Student: This site poses an awkward chemical problem: greasy patches of valine, leucine and isoleucine lie close to lysines, an arginine and acids. How can a small helical binder cover the grease without burying a charge that has no partner? The target is a viral histone-like protein from bacteria.
Target sequence: MAVKKKAASKKVATRKAPAIASKQTKTQVIQHISDSTGLTRKDVSAVLGALGDLVQGHMRKRGSGEFQIPETGVKIRRVKKPARKARMGRNPATGEEIKIAAKPASTTVRVTALKSLKEAVKS
Starting binder: MSEETRKTLESLLDAMLENATRAAQIALDGGSKEELEEALAQHALAAFMFKETLKRVAEEENS

Predicted complex (target, then binder):
């Protein structure tokens, strides 16, 4: 069907990391890192595995819940939202008593860039 | 720095944050180690390209 009309225009979709939109495989990324560092592909894979272990350890329930990824200027955090018990409240529009449902505890992630990265983009 | 270069830096920063978020979410959810490692690899590549782009800008301004 759309045989040929690929991305002739070179227009980059904004905000969605389109500079990396041609998704590289893990192998291609490992090769690139290997070339730029002089490490072997095996060594690069081992580093990624160890880094993954650190991320898992900090993010699991009993872990610290935070980890700054070295050298990249990005920090990850686990954030807990506490449970809320069911209770009685008052509808502010009508004044009637209402039952407010319980909400379960939840956990999510938050990621932030260090200030120096943000400032580098503005300069 | 040119507008095109600034947009490139913005895209790379977005990729860094998106892949770090993906890695953290996989770790939180107990997902596969292979997918976690892939997200970390993508994060690292975007960070490398970000630094290389900044270095190029600095060299152009100094030479």
């Amino acid at each position: 069907m759309a045989v040929k009309k690929k991305a002739a225009s070179k227009k980059v979709a904004t905000r969605k990391a389109p500079a990396i939109a041609s998704k590289q495989t893990k192998t291609q990324v490992i090769q690139h890192i290997s070339d730029s560092t002089g490490l072997t592909r095996k060594d690069v894979s081992a580093v990624l595995g160890a880094l993954g272990d650190l991320v898992q350890g900090h993010m699991r329930k009993r872990g610290s819940g935070e980890f700054q990824i070295p050298e990249t200027g990005v920090k990850i955090r686990r954030v807990k939202k506490p449970a809320r018990k069911a209770r009685m409240g008052r509808n502010p529009a009508t004044g009637e008593e209402i039952k407010i449902a319980a909400k379960p505890a939840s956990t999510t992630v938050r990621v932030t860039a260090l200030k120096s990265l943000k400032e580098a983009v503005k300069s | 720095m040119s507008e095109e270069t600034r947009k490139t830096l913005e895209s790379l920063l977005d990729a860094m944050l998106e892949n770090a978020t993906r890695a953290a979410q996989i770790a939180l959810d107990g997902g596969s180690k292979e997918e976690l490692e892939e997200a970390l690899a993508q994060h690292a590549l975007a960070a490398f390209m970000f630094k290389e782009t900044l270095k190029r800008v600095a060299e152009e301004e100094n030479s």

Tutor: Start with the map. Binder helix 1 runs along the target's Val74, Ile76, Val109 and Met59, with its early turns near Leu117 and Val121. Helix 2 covers Val29, Leu48, Gly49 and Leu51, then reaches Thr72 and Ala120. Binder Lys33 pairs with target Asp53. Keep in mind that everything here, shapes and effects alike, is what a structure prediction model expects, and real binding may differ.

Student: The first trial is L40Y/H43W, both on helix 2. What happens?

Tutor: The pair is expected to reduce affinity strongly, so the reference stays as it was. Leu40 sat against the target's Leu51 and Val55, while His43 touched Ile69, Thr72 and Val74 and hydrogen-bonded to Thr72. With both changed, the model no longer settles on a binding pose. Two larger aromatic rings may be too bulky here, but the trial can't say which one matters.

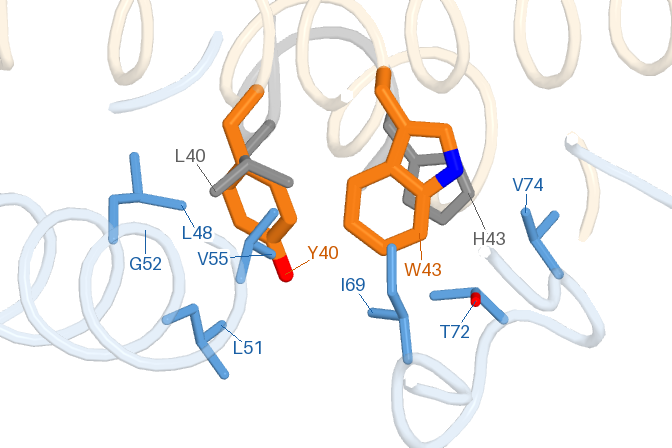
Binder mutations L40Y and H43W near target Leu51, Val55, Ile69, Thr72 and Val74, with old side chains gray, new ones orange and target residues blue. Dashes in these pictures mark polar contacts in a single prediction; some don't hold up in repeat predictions, and the text doesn't count them.

Student: Next is E37D/A47G, again on helix 2.

Tutor: Affinity is expected to stay about the same, and neither mutation is kept. Glu37 formed a salt bridge with target Lys26 and packed on Gly49; Asp37 only grazes both, probably because its side chain is shorter. Gly47 also makes weaker contact with Thr72 than Ala47 did. The model seems not to lean heavily on either contact.

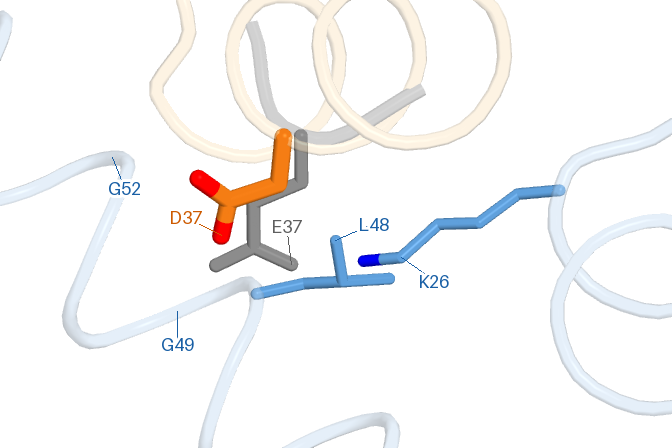
Binder mutation E37D near target Lys26, Leu48, Gly49 and Gly52.

Student: What about L12Y on helix 1 with E38D on helix 2?

Tutor: No real change is expected, so the reference holds. Leu12 had no steady target contact, and Tyr12 merely brushes Ala17, Pro18 and Ala19. Asp38 still packs on target Lys26, as Glu38 did, and adds a hydrogen bond to that residue's backbone. The negative charge facing a lysine is preserved, which may be why little shifts.

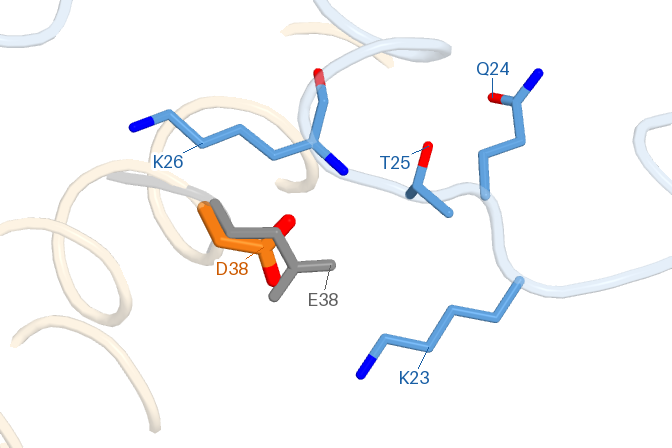
Binder mutation E38D near target Lys23, Gln24, Thr25 and Lys26.

Student: And L17M on helix 1, together with E38Q?

Tutor: This pair, too, is expected to leave affinity about where it was, and it isn't adopted. Leu17 packed on target Val74 and Ala113; Met17 keeps both and also reaches Val111 and Thr112. Gln38 still lies on Lys26 and hydrogen-bonds to the backbone of Gln24. One nonpolar side chain replaces another at 17, and at 38 a polar one seems to serve without a charge.

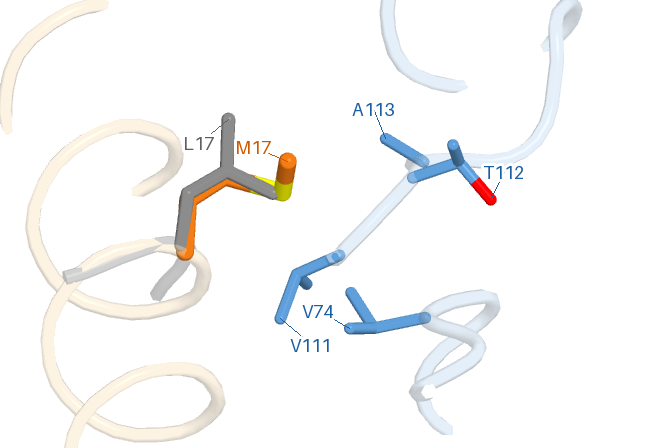
Binder mutation L17M near target Val74, Val111, Thr112 and Ala113.

Student: Now two acids on helix 1: L12D/Q25E.

Tutor: They are expected neither to help nor to hurt, so both are dropped. Position 12 has no steady target contact before or after. Glu25 packs on target Val109 just as Gln25 did, perhaps because the two side chains are so similar in size.

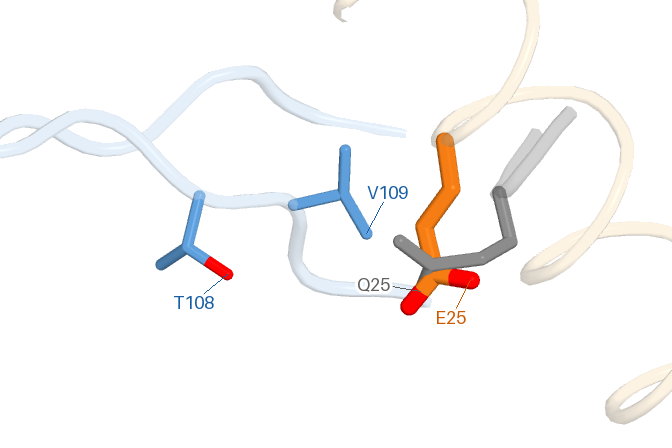
Binder mutation Q25E near target Thr108 and Val109.

Student: Does L12E/L28V, also on helix 1, do any more?

Tutor: Not by this prediction: affinity should be much the same, and the reference is unchanged. Glu12 still has no steady contact. Leu28 packed on target Arg78, Thr107, Thr108 and Val109; the smaller Val28 gives up Thr108 but picks up Met59. It stays nonpolar, which probably suits this surface.

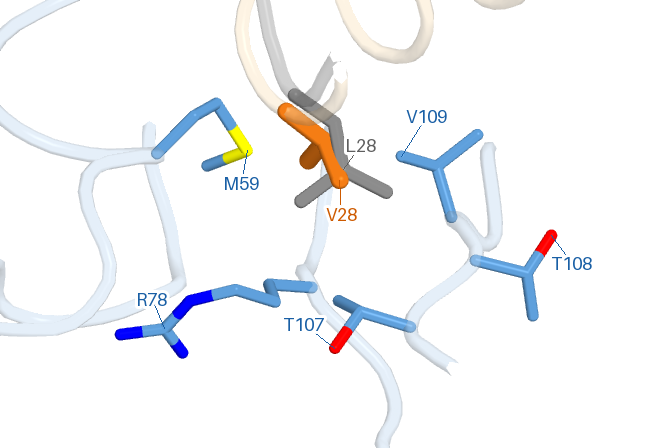
Binder mutation L28V near target Met59, Arg78, Thr107, Thr108 and Val109.

Student: Then Q42R/F48I on helix 2?

Tutor: This one is expected to enhance affinity plainly, and both mutations carry forward into the reference. Arg42 keeps Gln42's hydrogen bond to the backbone of target Gln24 and now also packs on Val29, although binder Ala41 loses its own contact there. Phe48 lay against polar Ser36, whereas Ile48 packs on Ile33. That greasy match may be part of the gain, but the two mutations were never separated.

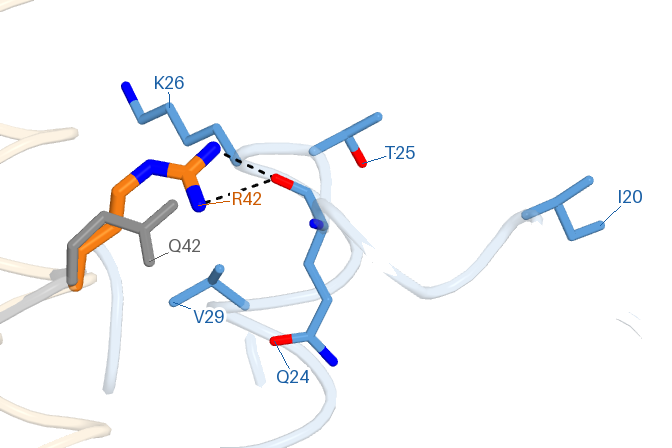
Binder mutation Q42R near target Ile20, Gln24, Thr25, Lys26 and Val29.

Student: On that new reference, what do L28M on helix 1 and A44E on helix 2 do?

Tutor: Together they are expected to hurt badly, and the reference stands. The model finds no dependable pose, so Leu28's contacts with Arg78, Thr107, Thr108 and Val109 can't be compared. Ala44 had only a slight touch on target Ile33, and a charged glutamate beside that greasy residue is a plausible culprit. Still, L28M isn't cleared.

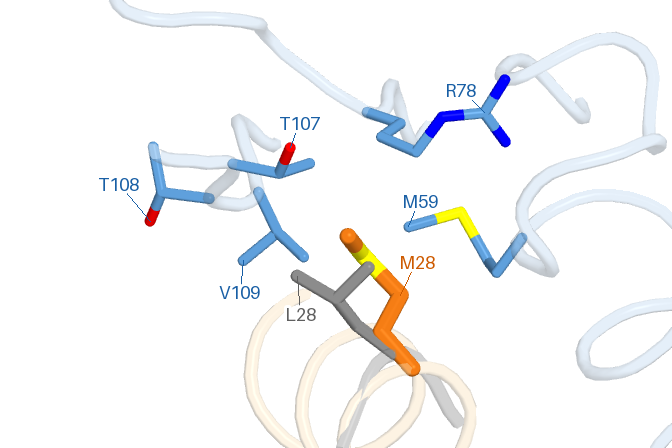
Binder mutation L28M laid onto the earlier pose, near target Met59, Arg78, Thr107, Thr108 and Val109.

Student: How about A47L/F50M on helix 2?

Tutor: A plain loss of affinity is expected, so neither is kept. Leu47 still packs on target Thr72. Phe50 covered Leu117, Ala120 and Val121, but Met50 holds only Val121. Nearby, His43 loses its hydrogen bond to Thr72, Lys51 loses the one to Glu71's backbone, and Leu54 leaves Ala120; a new bond from Glu52 to Ser36 doesn't appear to compensate. The smaller nonpolar cover at 50 may contribute.

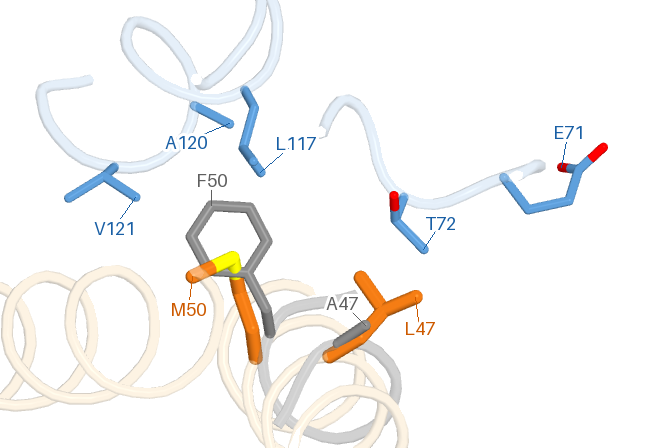
Binder mutations A47L and F50M near target Glu71, Thr72, Leu117, Ala120 and Val121.

Student: What if helix 1 gets bulkier, with L9W/A24V?

Tutor: That is expected to reduce affinity strongly, and the reference remains. Locally the contacts grow: Trp9 keeps target Val121 and adds Ala120, while Val24 keeps Ile76 and Val109 and adds Met59. But Gln25 loses Val109, and Ala27 loses Val55 and Met59. The added bulk may push neighbors off the surface.

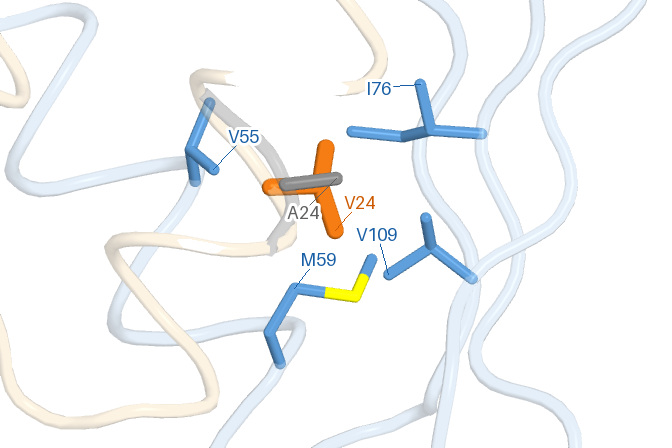
Binder mutation A24V near target Val55, Met59, Ile76 and Val109.

Student: And M16V on helix 1 with F50R on helix 2?

Tutor: Expect a large drop in affinity; both are rejected. Met16 packed on target Thr72, and Phe50 on Leu117, Ala120 and Val121. No trustworthy pose survives the change. Putting a positive charge against that greasy trio is a likely problem, though M16V could share the blame.

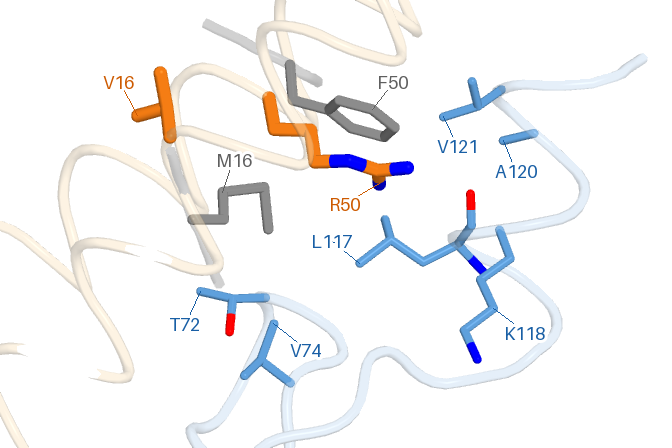
Binder mutations M16V and F50R laid onto the earlier pose, near target Thr72, Leu117, Ala120 and Val121.

Student: Let me ask about A20G on helix 1 and K51L on helix 2.

Tutor: The pair is expected to hurt severely, leaving the reference in place. Lys51 made a salt bridge with target Glu71 and a hydrogen bond to its backbone; Leu51 can do neither and only skims it. Gly20 keeps just faint contact with Ile76 and Val111. Losing the charge pairing is a reasonable explanation, but A20G wasn't tested apart from it.

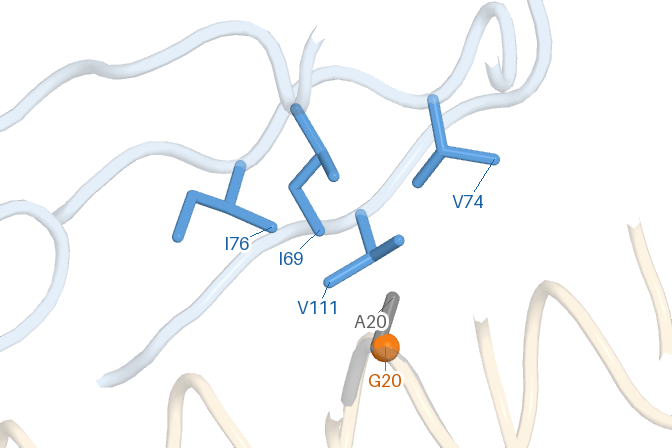
Binder mutation A20G near target Ile69, Val74, Ile76 and Val111.

Student: A24V returns, this time with E10L. Same helix, different partner?

Tutor: Yes, and it is expected to reduce affinity plainly, so the reference is kept. Leu10 packs on target Val121 as Glu10 did. Val24 again adds Met59, and Ala27 again loses Val55 and Met59, while Leu28 loses Val109. The repeated loss at Ala27 hints that valine is too large at 24, without proving it.

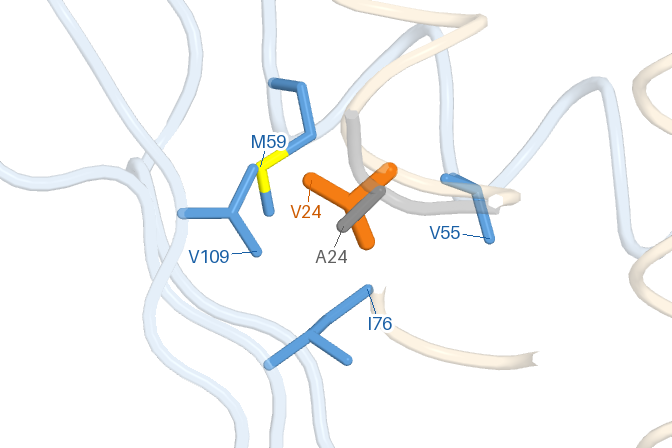
Binder mutation A24V, in its second pairing, near target Val55, Met59, Ile76 and Val109.

Student: What does A23S on helix 1 with F50K on helix 2 do?

Tutor: It is expected to cut affinity heavily, and neither mutation is taken up. Ala23 only grazed target Val55, whereas Phe50 packed on Leu117, Ala120 and Val121. Again the model commits to no pose. A charged lysine is a poor match for those nonpolar neighbors, which makes it the likelier cause.

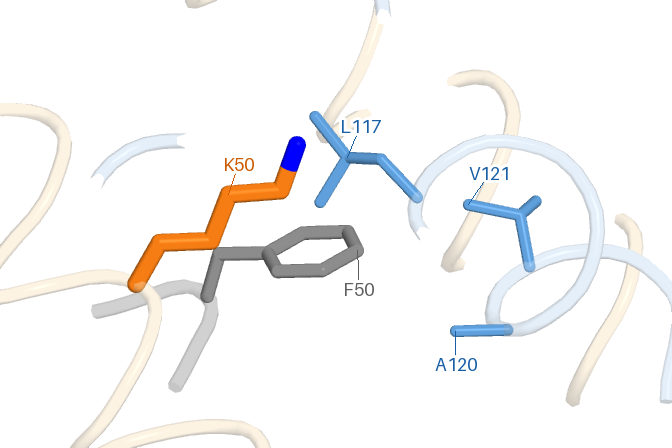
Binder mutation F50K laid onto the earlier pose, near target Leu117, Ala120 and Val121.

Student: And H43F/L54R on helix 2?

Tutor: This pair is expected to help, plainly, and both mutations join the reference. Phe43 keeps His43's packing on target Ile69, Thr72 and Val74 but gives up the hydrogen bond to Thr72. Arg54 still packs on Ala120, as Leu54 did. Met16 and Ala47 lose their contacts with Thr72, so the contact list alone doesn't explain the gain. A nonpolar ring beside Ile69 and Val74 may suit the site better than histidine.

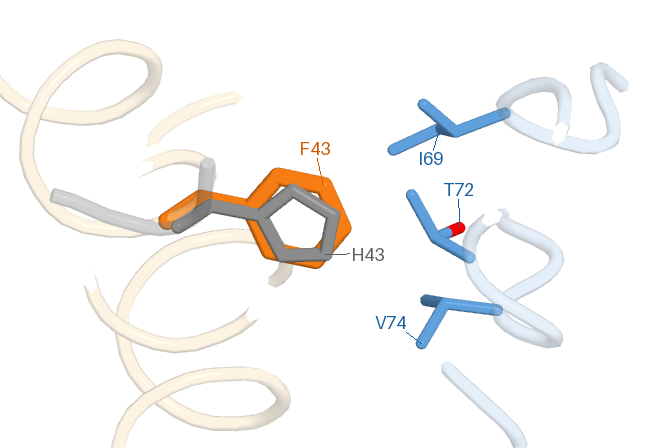
Binder mutation H43F near target Ile69, Thr72 and Val74.

Student: Last, R6H on helix 1 with M49N on helix 2?

Tutor: Affinity is expected to be about the same, so the reference isn't replaced. Arg6 barely reached target Val121; His6 packs on it and hydrogen-bonds to its backbone. Position 49 has no steady contact either way. Leu40 loses Val55, which may offset the gain at 6.

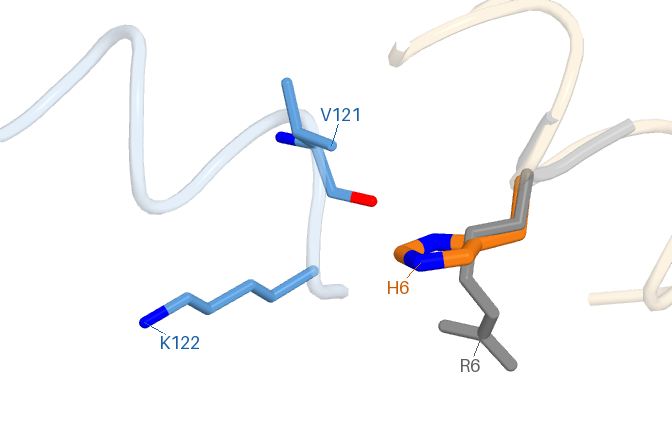
Binder mutation R6H near target Val121 and Lys122.

Student: So which design finishes best?

Tutor: The reference carrying Q42R, F48I, H43F and L54R. Its affinity is predicted to be far better than the starting design's, with a confidently modelled interface.
Final binder: MSEETRKTLESLLDAMLENATRAAQIALDGGSKEELEEALARFALAAIMFKETRKRVAEEENS

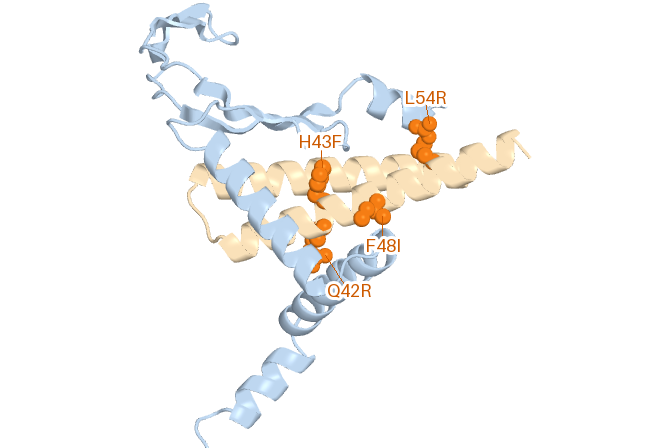
The whole final complex, with the target pale blue, the binder pale orange and the side chains that differ from the start shown as orange spheres.

Student: What does this target want from a binder, then?

Tutor: The predictions favor nonpolar side chains along helix 1: Leu13 near Leu117 and Val121, Leu17 or methionine near Val74 and Ala113, and Leu28 or valine near Val109. Ala24 is best left small, since valine accompanied a loss both times. On helix 2, they favor Leu40 over Leu51 and Val55, phenylalanine at 43, isoleucine at 48 and phenylalanine at 50. Methionine, arginine and lysine at 50 all came with losses, though always alongside another mutation.

Charge belongs at the edges, where it has a partner: Lys33 with Asp53, and Lys51 with Glu71. Position 38 accepts glutamate, aspartate or glutamine near Lys26, and Arg42 can reach Gln24's backbone. Position 12 tolerates almost anything tried, because it hardly meets the target. What to avoid is charge against the Leu117, Ala120 and Val121 patch, and probably extra bulk where the helices already sit close. Because the mutations came in pairs, treat each single-residue lesson as a lead to test.